# Redesigning a nanobody against an Alistipes winged helix-turn-helix protein

The target was a winged helix-turn-helix domain-containing protein from Alistipes.

Target sequence: MDQKQHAPGVQGRRAGAFYAVFHKGNIYHLRNSEFRVFSLLVCGGMWSTFEIAERLSIPDPRSTIRYLRKMGIDVSDVWVREKVRDSVLKFKRYFIHGAL

Starting nanobody, numbered sequentially: QVQLQESGGGLVQAGGSLRLSCAASGRTSSIYLMGWFRQAPGKEREFVAAIAWFPDPTNYADSVKGRFTISRDNAKNTVYLQMNSLKPEDTAVYYCAARGPRPRYRNGRYWGQGTQVTVSS

Structure prediction before any mutation:
Amino acid sequence: MDQKQHAPGVQGRRAGAFYAVFHKGNIYHLRNSEFRVFSLLVCGGMWSTFEIAERLSIPDPRSTIRYLRKMGIDVSDVWVREKVRDSVLKFKRYFIHGAL
Amino acid sequence: QVQLQESGGGLVQAGGSLRLSCAASGRTSSIYLMGWFRQAPGKEREFVAAIAWFPDPTNYADSVKGRFTISRDNAKNTVYLQMNSLKPEDTAVYYCAARGPRPRYRNGRYWGQGTQVTVSS
Repeated sequence: MDQKQHAPGVQGRRAGAFYAVFHKGNIYHLRNSEFRVFSLLVCGGMWSTFEIAERLSIPDPRSTIRYLRKMGIDVSDVWVREKVRDSVLKFKRYFIHGAL
Repeated sequence: QVQLQESGGGLVQAGGSLRLSCAASGRTSSIYLMGWFRQAPGKEREFVAAIAWFPDPTNYADSVKGRFTISRDNAKNTVYLQMNSLKPEDTAVYYCAARGPRPRYRNGRYWGQGTQVTVSS
């Protein structure tokens, strides 16, 4: 059983799959991976797909973000240049505006 | 429809600790994000910390990272802010905030009444 326990205030936990969330006037039905990525982004910060993958153990966060966007959730991104070890890498960081 | 009640504020010496609580009541089933803001006299209200539901990701203002910890007790619908190594500049009224259901309630944001934290030098 998931030790992060069922979240109070989340609807639609049927078949281990769906979470009902209210976001900016809409109800969305999210699967576990979508809910976890949504929850990370809505808490704030700007997250690369690498950080999302490591933190949430999701092997393809870009696919999950694409699905959230397809459902109409307002996931934004920005290109950044950051030093990673000995290289400067260009990649996207993802975020959701004004969650709290 | 959602009420937030803060508690745990008070007067504390610099370097000390305090734990704030925010109990949510009413139609809490759709709350997905809770956190804390603070407002010092003459200043704008500023973000302190937030916690989302499952898997409990957290976010902190730079000024409190490493000193404050936000956590949640699901059984009590309560969020806590553990404040350690307090400084006089942490003096403020601390407000609990939540995002929940119903766009008909403006933007779906709820506020508590606030609790005073005073850190003496």

All structures and effects on binding described here were inferred from computer predictions, not measured.

## F to D at position 54, P to F at 57, P to V at 101, P to S at 103

This variant was a keeper, predicted to bind far better than the starting nanobody, which had no reliable pose. In binder CDR2, D54 formed a salt bridge with target R36, while F57 packed against target L40, C43, W47 and R55. In CDR3, V101 met target F35, and S103 grazed target F22.

Charge pairing and hydrophobic packing plausibly helped, as might freeing the backbone from prolines, but no replacement could be credited individually. Together they became the current lead.

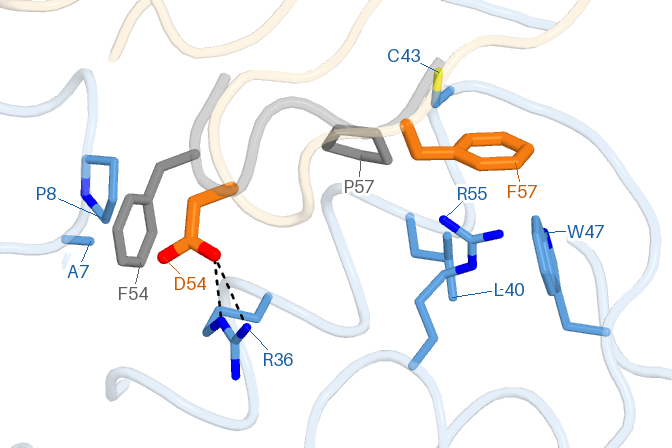
F to D at 54 and P to F at 57 near target R36, L40, C43, W47 and R55, with old side chains gray, new ones orange and target residues blue. Dashes in these pictures mark polar contacts in a single prediction; the description keeps to bonds found in a majority of the models.

## D to G at position 56

With glycine here, contact with the target was predicted to weaken sharply. Binder D56, in CDR2, had only brushed target R55, yet the variant had no dependable pose. So light a contact hardly explained the loss; aspartate may have helped shape the loop.

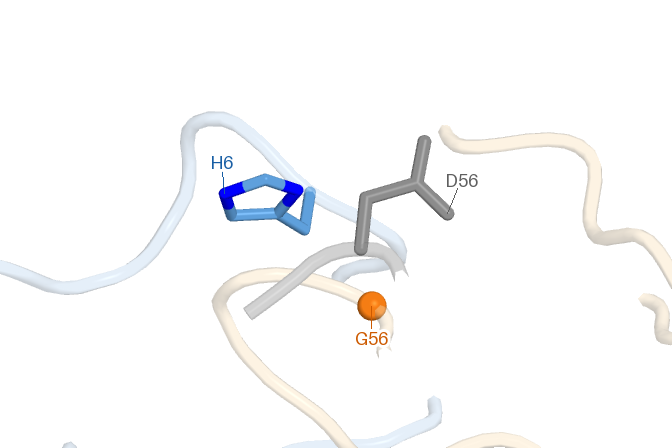
D to G at 56, with target H6.

## I to K at position 31, F to Y at 57, Y to L at 105

Once these replacements were made, the modelled nanobody bound much more loosely, with no convincing pose. Binder I31 in CDR1 and Y105 in CDR3 had only skimmed target G9 and F22, respectively. Tyrosine added a hydroxyl where F57 had nestled against target L40 and W47, though any of the changes could have been responsible.

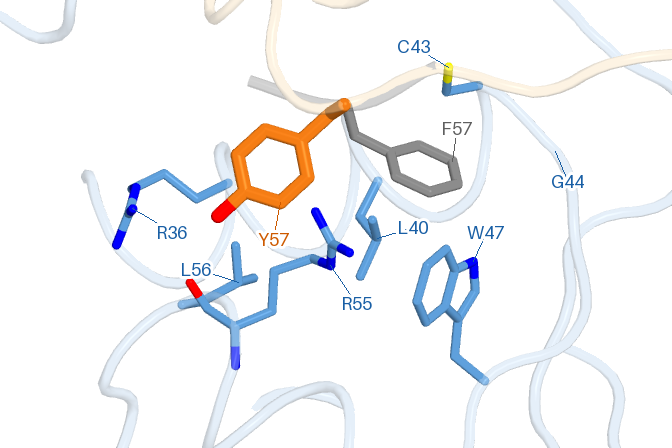
F to Y at 57, overlaid on the earlier pose beside target L40, C43, W47 and R55.

## A to E at position 50, D to E at 54, P to S at 55, Y to T at 105

Per the model, binding moved steeply downward from the current lead. The nanobody adopted a different pose, trading D54's salt bridge with target R36 for E54 contacts with target V80 and R81. Binder P55 had rested on target R36, L40 and L56, whereas S55 just reached target V78 and W79.

Binder E50 hydrogen-bonded to the target's L100 backbone, and T105 met target E54 and R55. These new contacts apparently did not make up for the old arrangement.

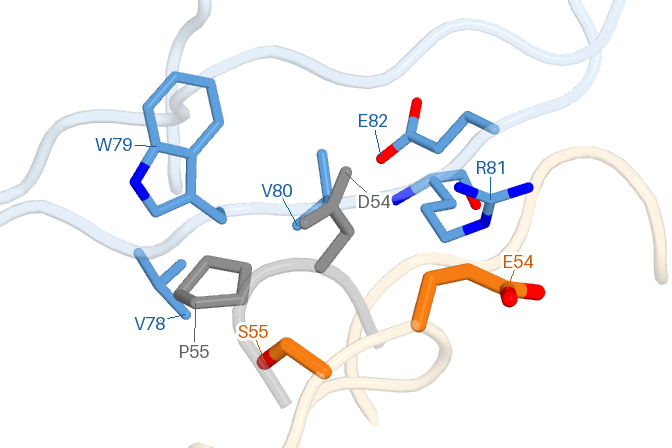
D to E at 54 and P to S at 55 near target V78 to E82, with the old binder overlaid on the new pose.

## G to F at position 35, P to S at 55, A to Y at 97

The nanobody's predicted hold loosened greatly, leaving no trustworthy pose. Binder G35 in CDR1 had lightly touched target L100, and A97 in CDR3 had packed against it. Aromatic rings at both sites may have crowded that leucine, although losing P55's packing could also have mattered.

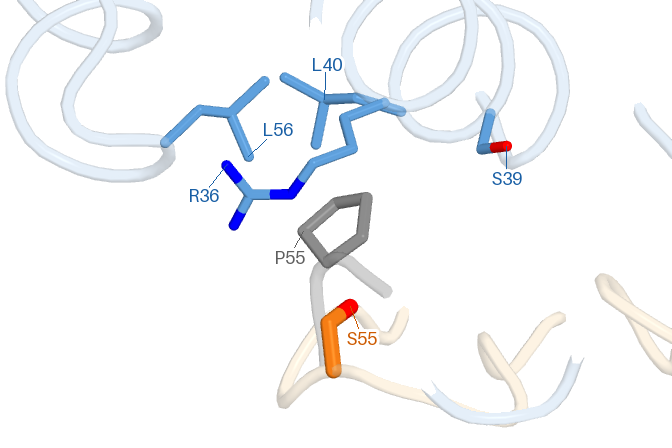
P to S at 55, overlaid on the earlier pose beside target R36, S39, L40 and L56.

## S to M at position 29, L to Y at 33, N to Y at 107

Computed binding showed a large loss relative to the current lead, and no pose was secure. In binder CDR1, S29 had contacted target Q11, and L33 had fitted against target V42, C43 and L100. CDR3's N107 had skirted target F22, K24 and G25. Every replacement added bulk, so crowding was plausible, but its source was unresolved.

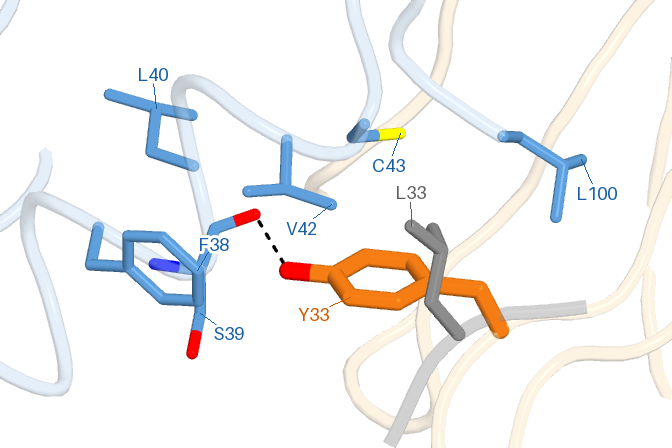
L to Y at 33 near target V42, C43 and L100.

## S to L at position 29

The L29 variant was dropped, with far worse predicted binding and no reliable pose. Binder S29 had sat against target Q11. A larger, nonpolar side chain may have been a poor neighbor for that polar residue, or may have disturbed CDR1.

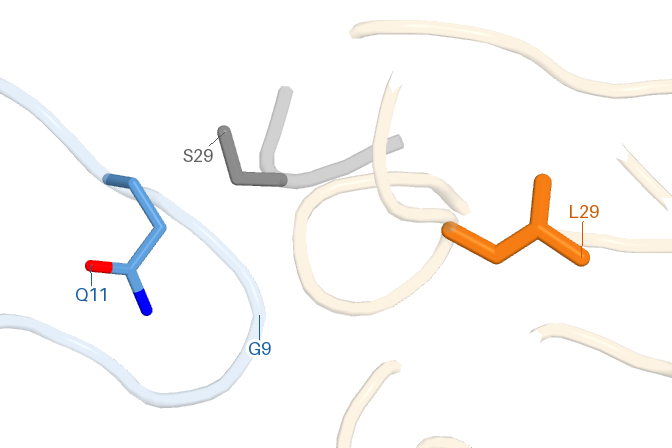
S to L at 29, overlaid on the earlier pose beside target G9 and Q11.

## L to F at position 33

With phenylalanine here, contact was expected to weaken drastically. Binder L33's packing against target V42, C43 and L100 gave way to an uncertain pose. Both side chains are hydrophobic, which suggested a problem of shape: the broad, rigid ring may not have fitted.

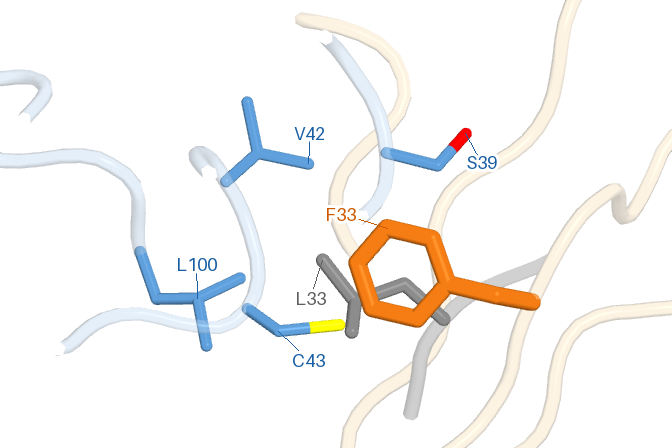
L to F at 33 near target S39, V42, C43 and L100.

## S to A at position 29, D to N at 54, V to A at 101

This combination bound much more loosely in the prediction, and its pose shifted. Binder A29 kept no steady contact. Neutral N54 lost the salt bridge to target R36 and only grazed target R14 and Y19. The smaller A101 left target F35 for faint contacts with target A20, V21 and F22.

Binder F47, P55 and F57 found new partners, but L33 lost target V42 and A52 lost target C43. The shift could not be traced to one replacement.

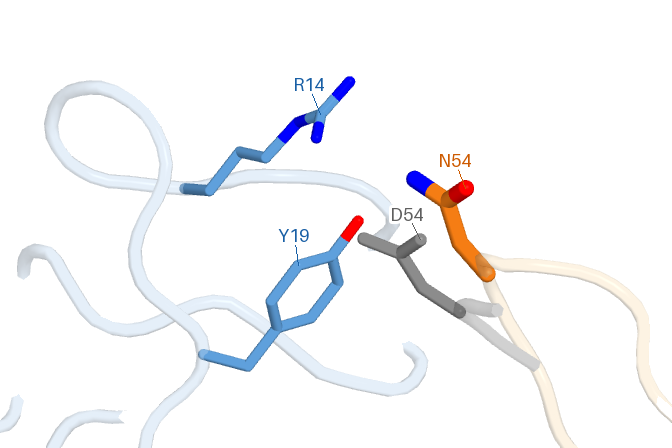
D to N at 54 near target R14 and Y19, with the old binder overlaid on the new pose.

## D to S at position 56

Modelled binding fell far below the current lead, again without a dependable pose. Like glycine, serine removed a negative charge near target R55. Binder D56's slight contact offered little explanation, but these separate replacements suggested that its charge or influence on the loop mattered.

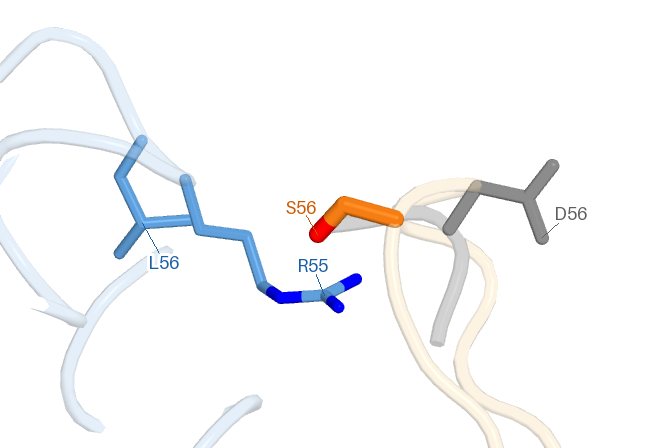
D to S at 56, overlaid on the earlier pose beside target R55 and L56.

## D to S at position 54, N to D at 59, G to T at 108

The predicted hold loosened, and the nanobody took a different pose. In CDR2, N59 had hydrogen-bonded to the target's C43 backbone; D59 instead bonded to target H97 and the G98 backbone. Binder S54 gave up the R36 salt bridge and barely reached target V80. In CDR3, T108 lost glycine's light touch on target F22. Changing both polar anchors may have encouraged the move.

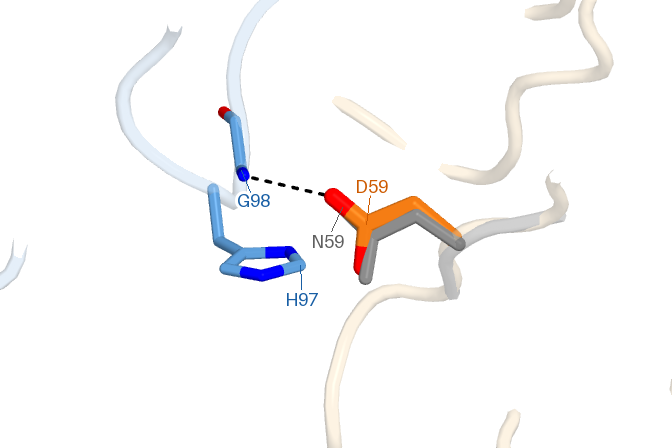
N to D at 59 near target H97 and G98, with the old binder overlaid on the new pose.

## F to T at position 57

For the T57 variant, predicted binding showed a gain over the current lead. Binder F57 had packed against target L40, C43, W47 and R55. Threonine retained the L40 and C43 packing and hydrogen-bonded to R55, so its methyl and hydroxyl seemed well matched to this partly oily, partly polar patch.

Although binder R99 lost its hydrogen bond to the target's L100 backbone, this design became the current lead.

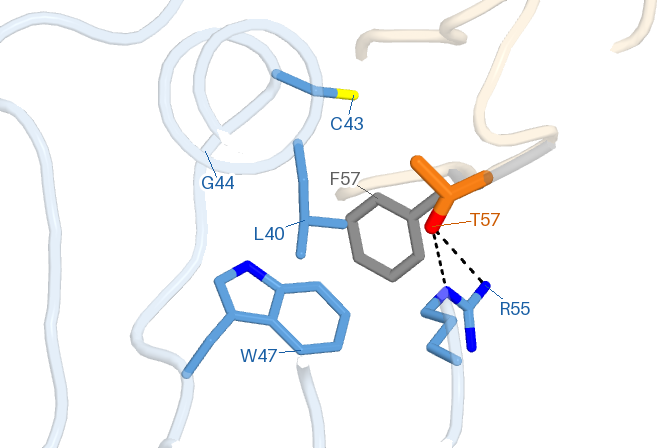
F to T at 57 near target L40, C43, W47 and R55.

## R to V at position 102

The V102 variant was dropped, predicted to bind far worse and lacking a credible pose. Binder R102, in CDR3, had made a backbone-to-backbone hydrogen bond with target A20. Valine can make that bond too, so the contacts did not explain the result.

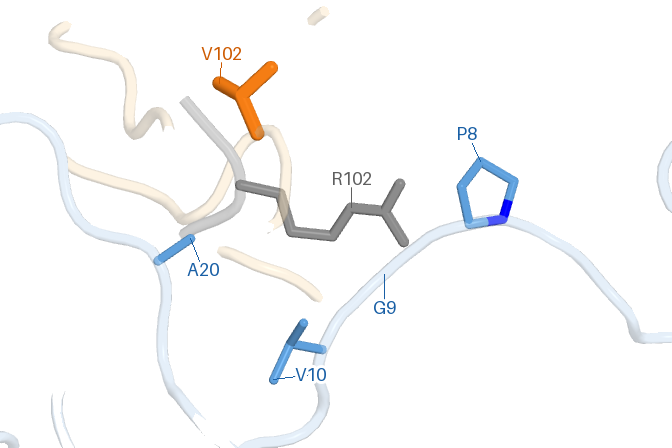
R to V at 102, overlaid on the earlier pose beside target P8, G9, V10 and A20.

## L to A at position 33, P to Y at 55, R to V at 109

With these replacements, contact was predicted to weaken severely, and no reliable pose emerged. Alanine shortened the binder side chain facing target V42, C43 and L100, while tyrosine added bulk beside target R36, L40 and L56. In CDR3, valine removed the R109 side chain that had hydrogen-bonded to the target's L100 backbone. Any of these could have hurt.

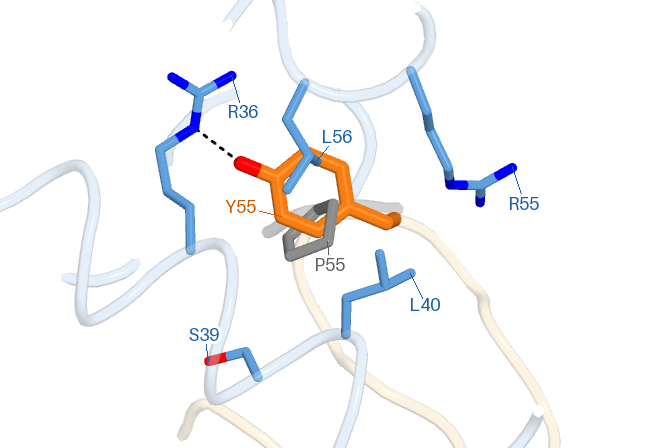
P to Y at 55 near target R36, L40 and L56.

## L to V at position 33, D to I at 54, R to V at 102

With this set adopted, the modelled nanobody bound more tightly. Binder V33 retained target C43 and L100 but released V42. Binder I54 still packed against target R36 without the salt bridge, showing that charge pairing was dispensable in this combination.

Binder V102 kept the backbone bond to target A20 and added packing across target A20, V21, F22 and I27, a hydrophobic strand surface. Elsewhere, binder Y32 gained target S39, and P55 lost target R36.

Since V102 alone had fared badly, its value evidently depended on one or both accompanying replacements. All were carried into the current lead.

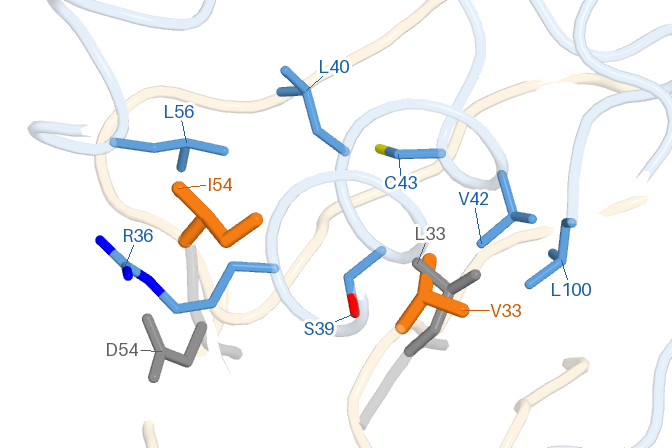
D to I at 54 and L to V at 33 near target R36, V42, C43 and L100.

## Y to I at position 32, V to W at 33, R to S at 99, V to Y at 102

Per the model, binding dropped steeply and the pose became uncertain. Binder Y32, in CDR1, had covered target V21, F35, F38 and S39. In CDR3, R99 had hydrogen-bonded to target H23 and, once again, the L100 backbone. Shrinking these residues while putting large rings in place of compact valines could have created both gaps and clashes.

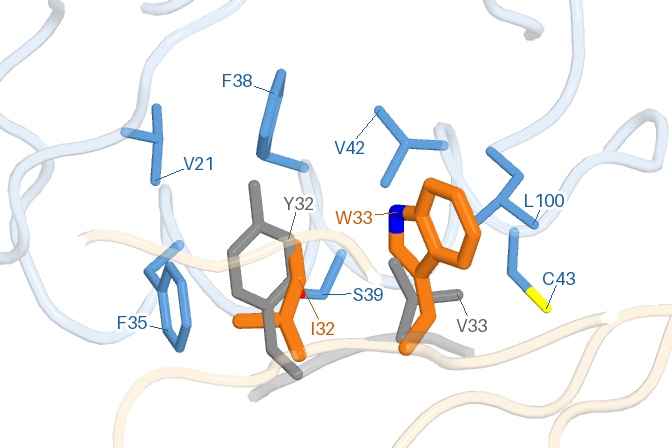
Y to I at 32 and V to W at 33, overlaid on the earlier pose beside target V21, F35, F38, C43 and L100.

## Y to M at position 32, V to I at 33, G to I at 35, D to Q at 56

The predicted hold loosened greatly. Binder M32 kept tyrosine's other partners but lost target V21, and I33 exchanged target L100 for V42. Binder I35 now pressed against L100, as did F47, while A97 lost it. Binder Q56 only brushed target R55, where D56's backbone had by then formed a hydrogen bond.

New contacts from binder P55 and R99 did not rescue the design. Disturbed packing around target L100 was one possible cause.

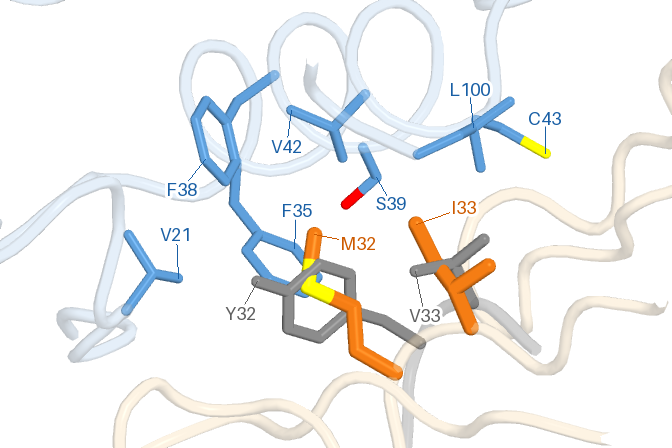
Y to M at 32 and V to I at 33 near target V21, F35, F38, V42, C43 and L100.

## What the predictions favor

The best design overall carried V33, I54, T57, V101, V102 and S103. It had a confident modelled interface and far better predicted binding than the start.

Final nanobody: QVQLQESGGGLVQAGGSLRLSCAASGRTSSIYVMGWFRQAPGKEREFVAAIAWIPDTTNYADSVKGRFTISRDNAKNTVYLQMNSLKPEDTAVYYCAARGVVSRYRNGRYWGQGTQVTVSS

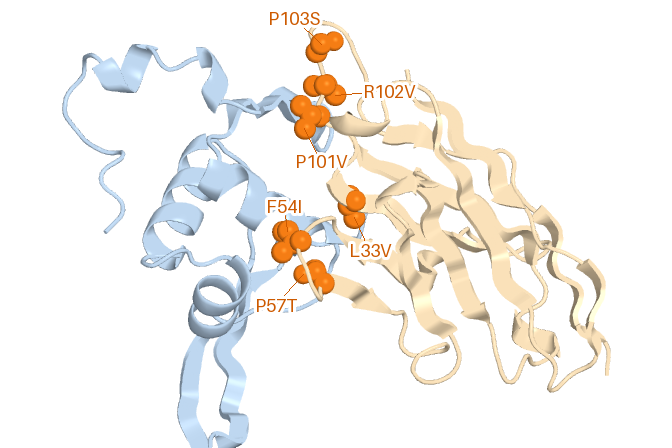
The final complex, with the target pale blue, the binder pale orange and side chains that differ from the start as orange spheres.

The predictions favored compact hydrophobic residues on the target's helix and strands: binder V33 against C43 and L100, I54 against R36, V101 against Y19 and F35, and V102 along A20 to F22. The replacements at 33, 54 and 102 were supported only as a set. Binder Y32 supplied a broad aromatic surface over target V21, F35 and F38.

Target L100 was surrounded by binder V33, framework F37, A97 and R99, with R99 and R109 hydrogen-bonding to its backbone. Elsewhere, the favored polar residues were binder N59 at the target's C43 backbone and D56 and T57 at target R55. Threonine at 57 had the most direct support, having improved predicted binding on its own.

The changes to avoid, according to the predictions, were leucine at binder position 29, phenylalanine at 33, glycine or serine at 56, and valine at 102 without its companions. Added bulk at 35 or 97 and loss of P55 also looked unfavorable, though these were tested only in combinations.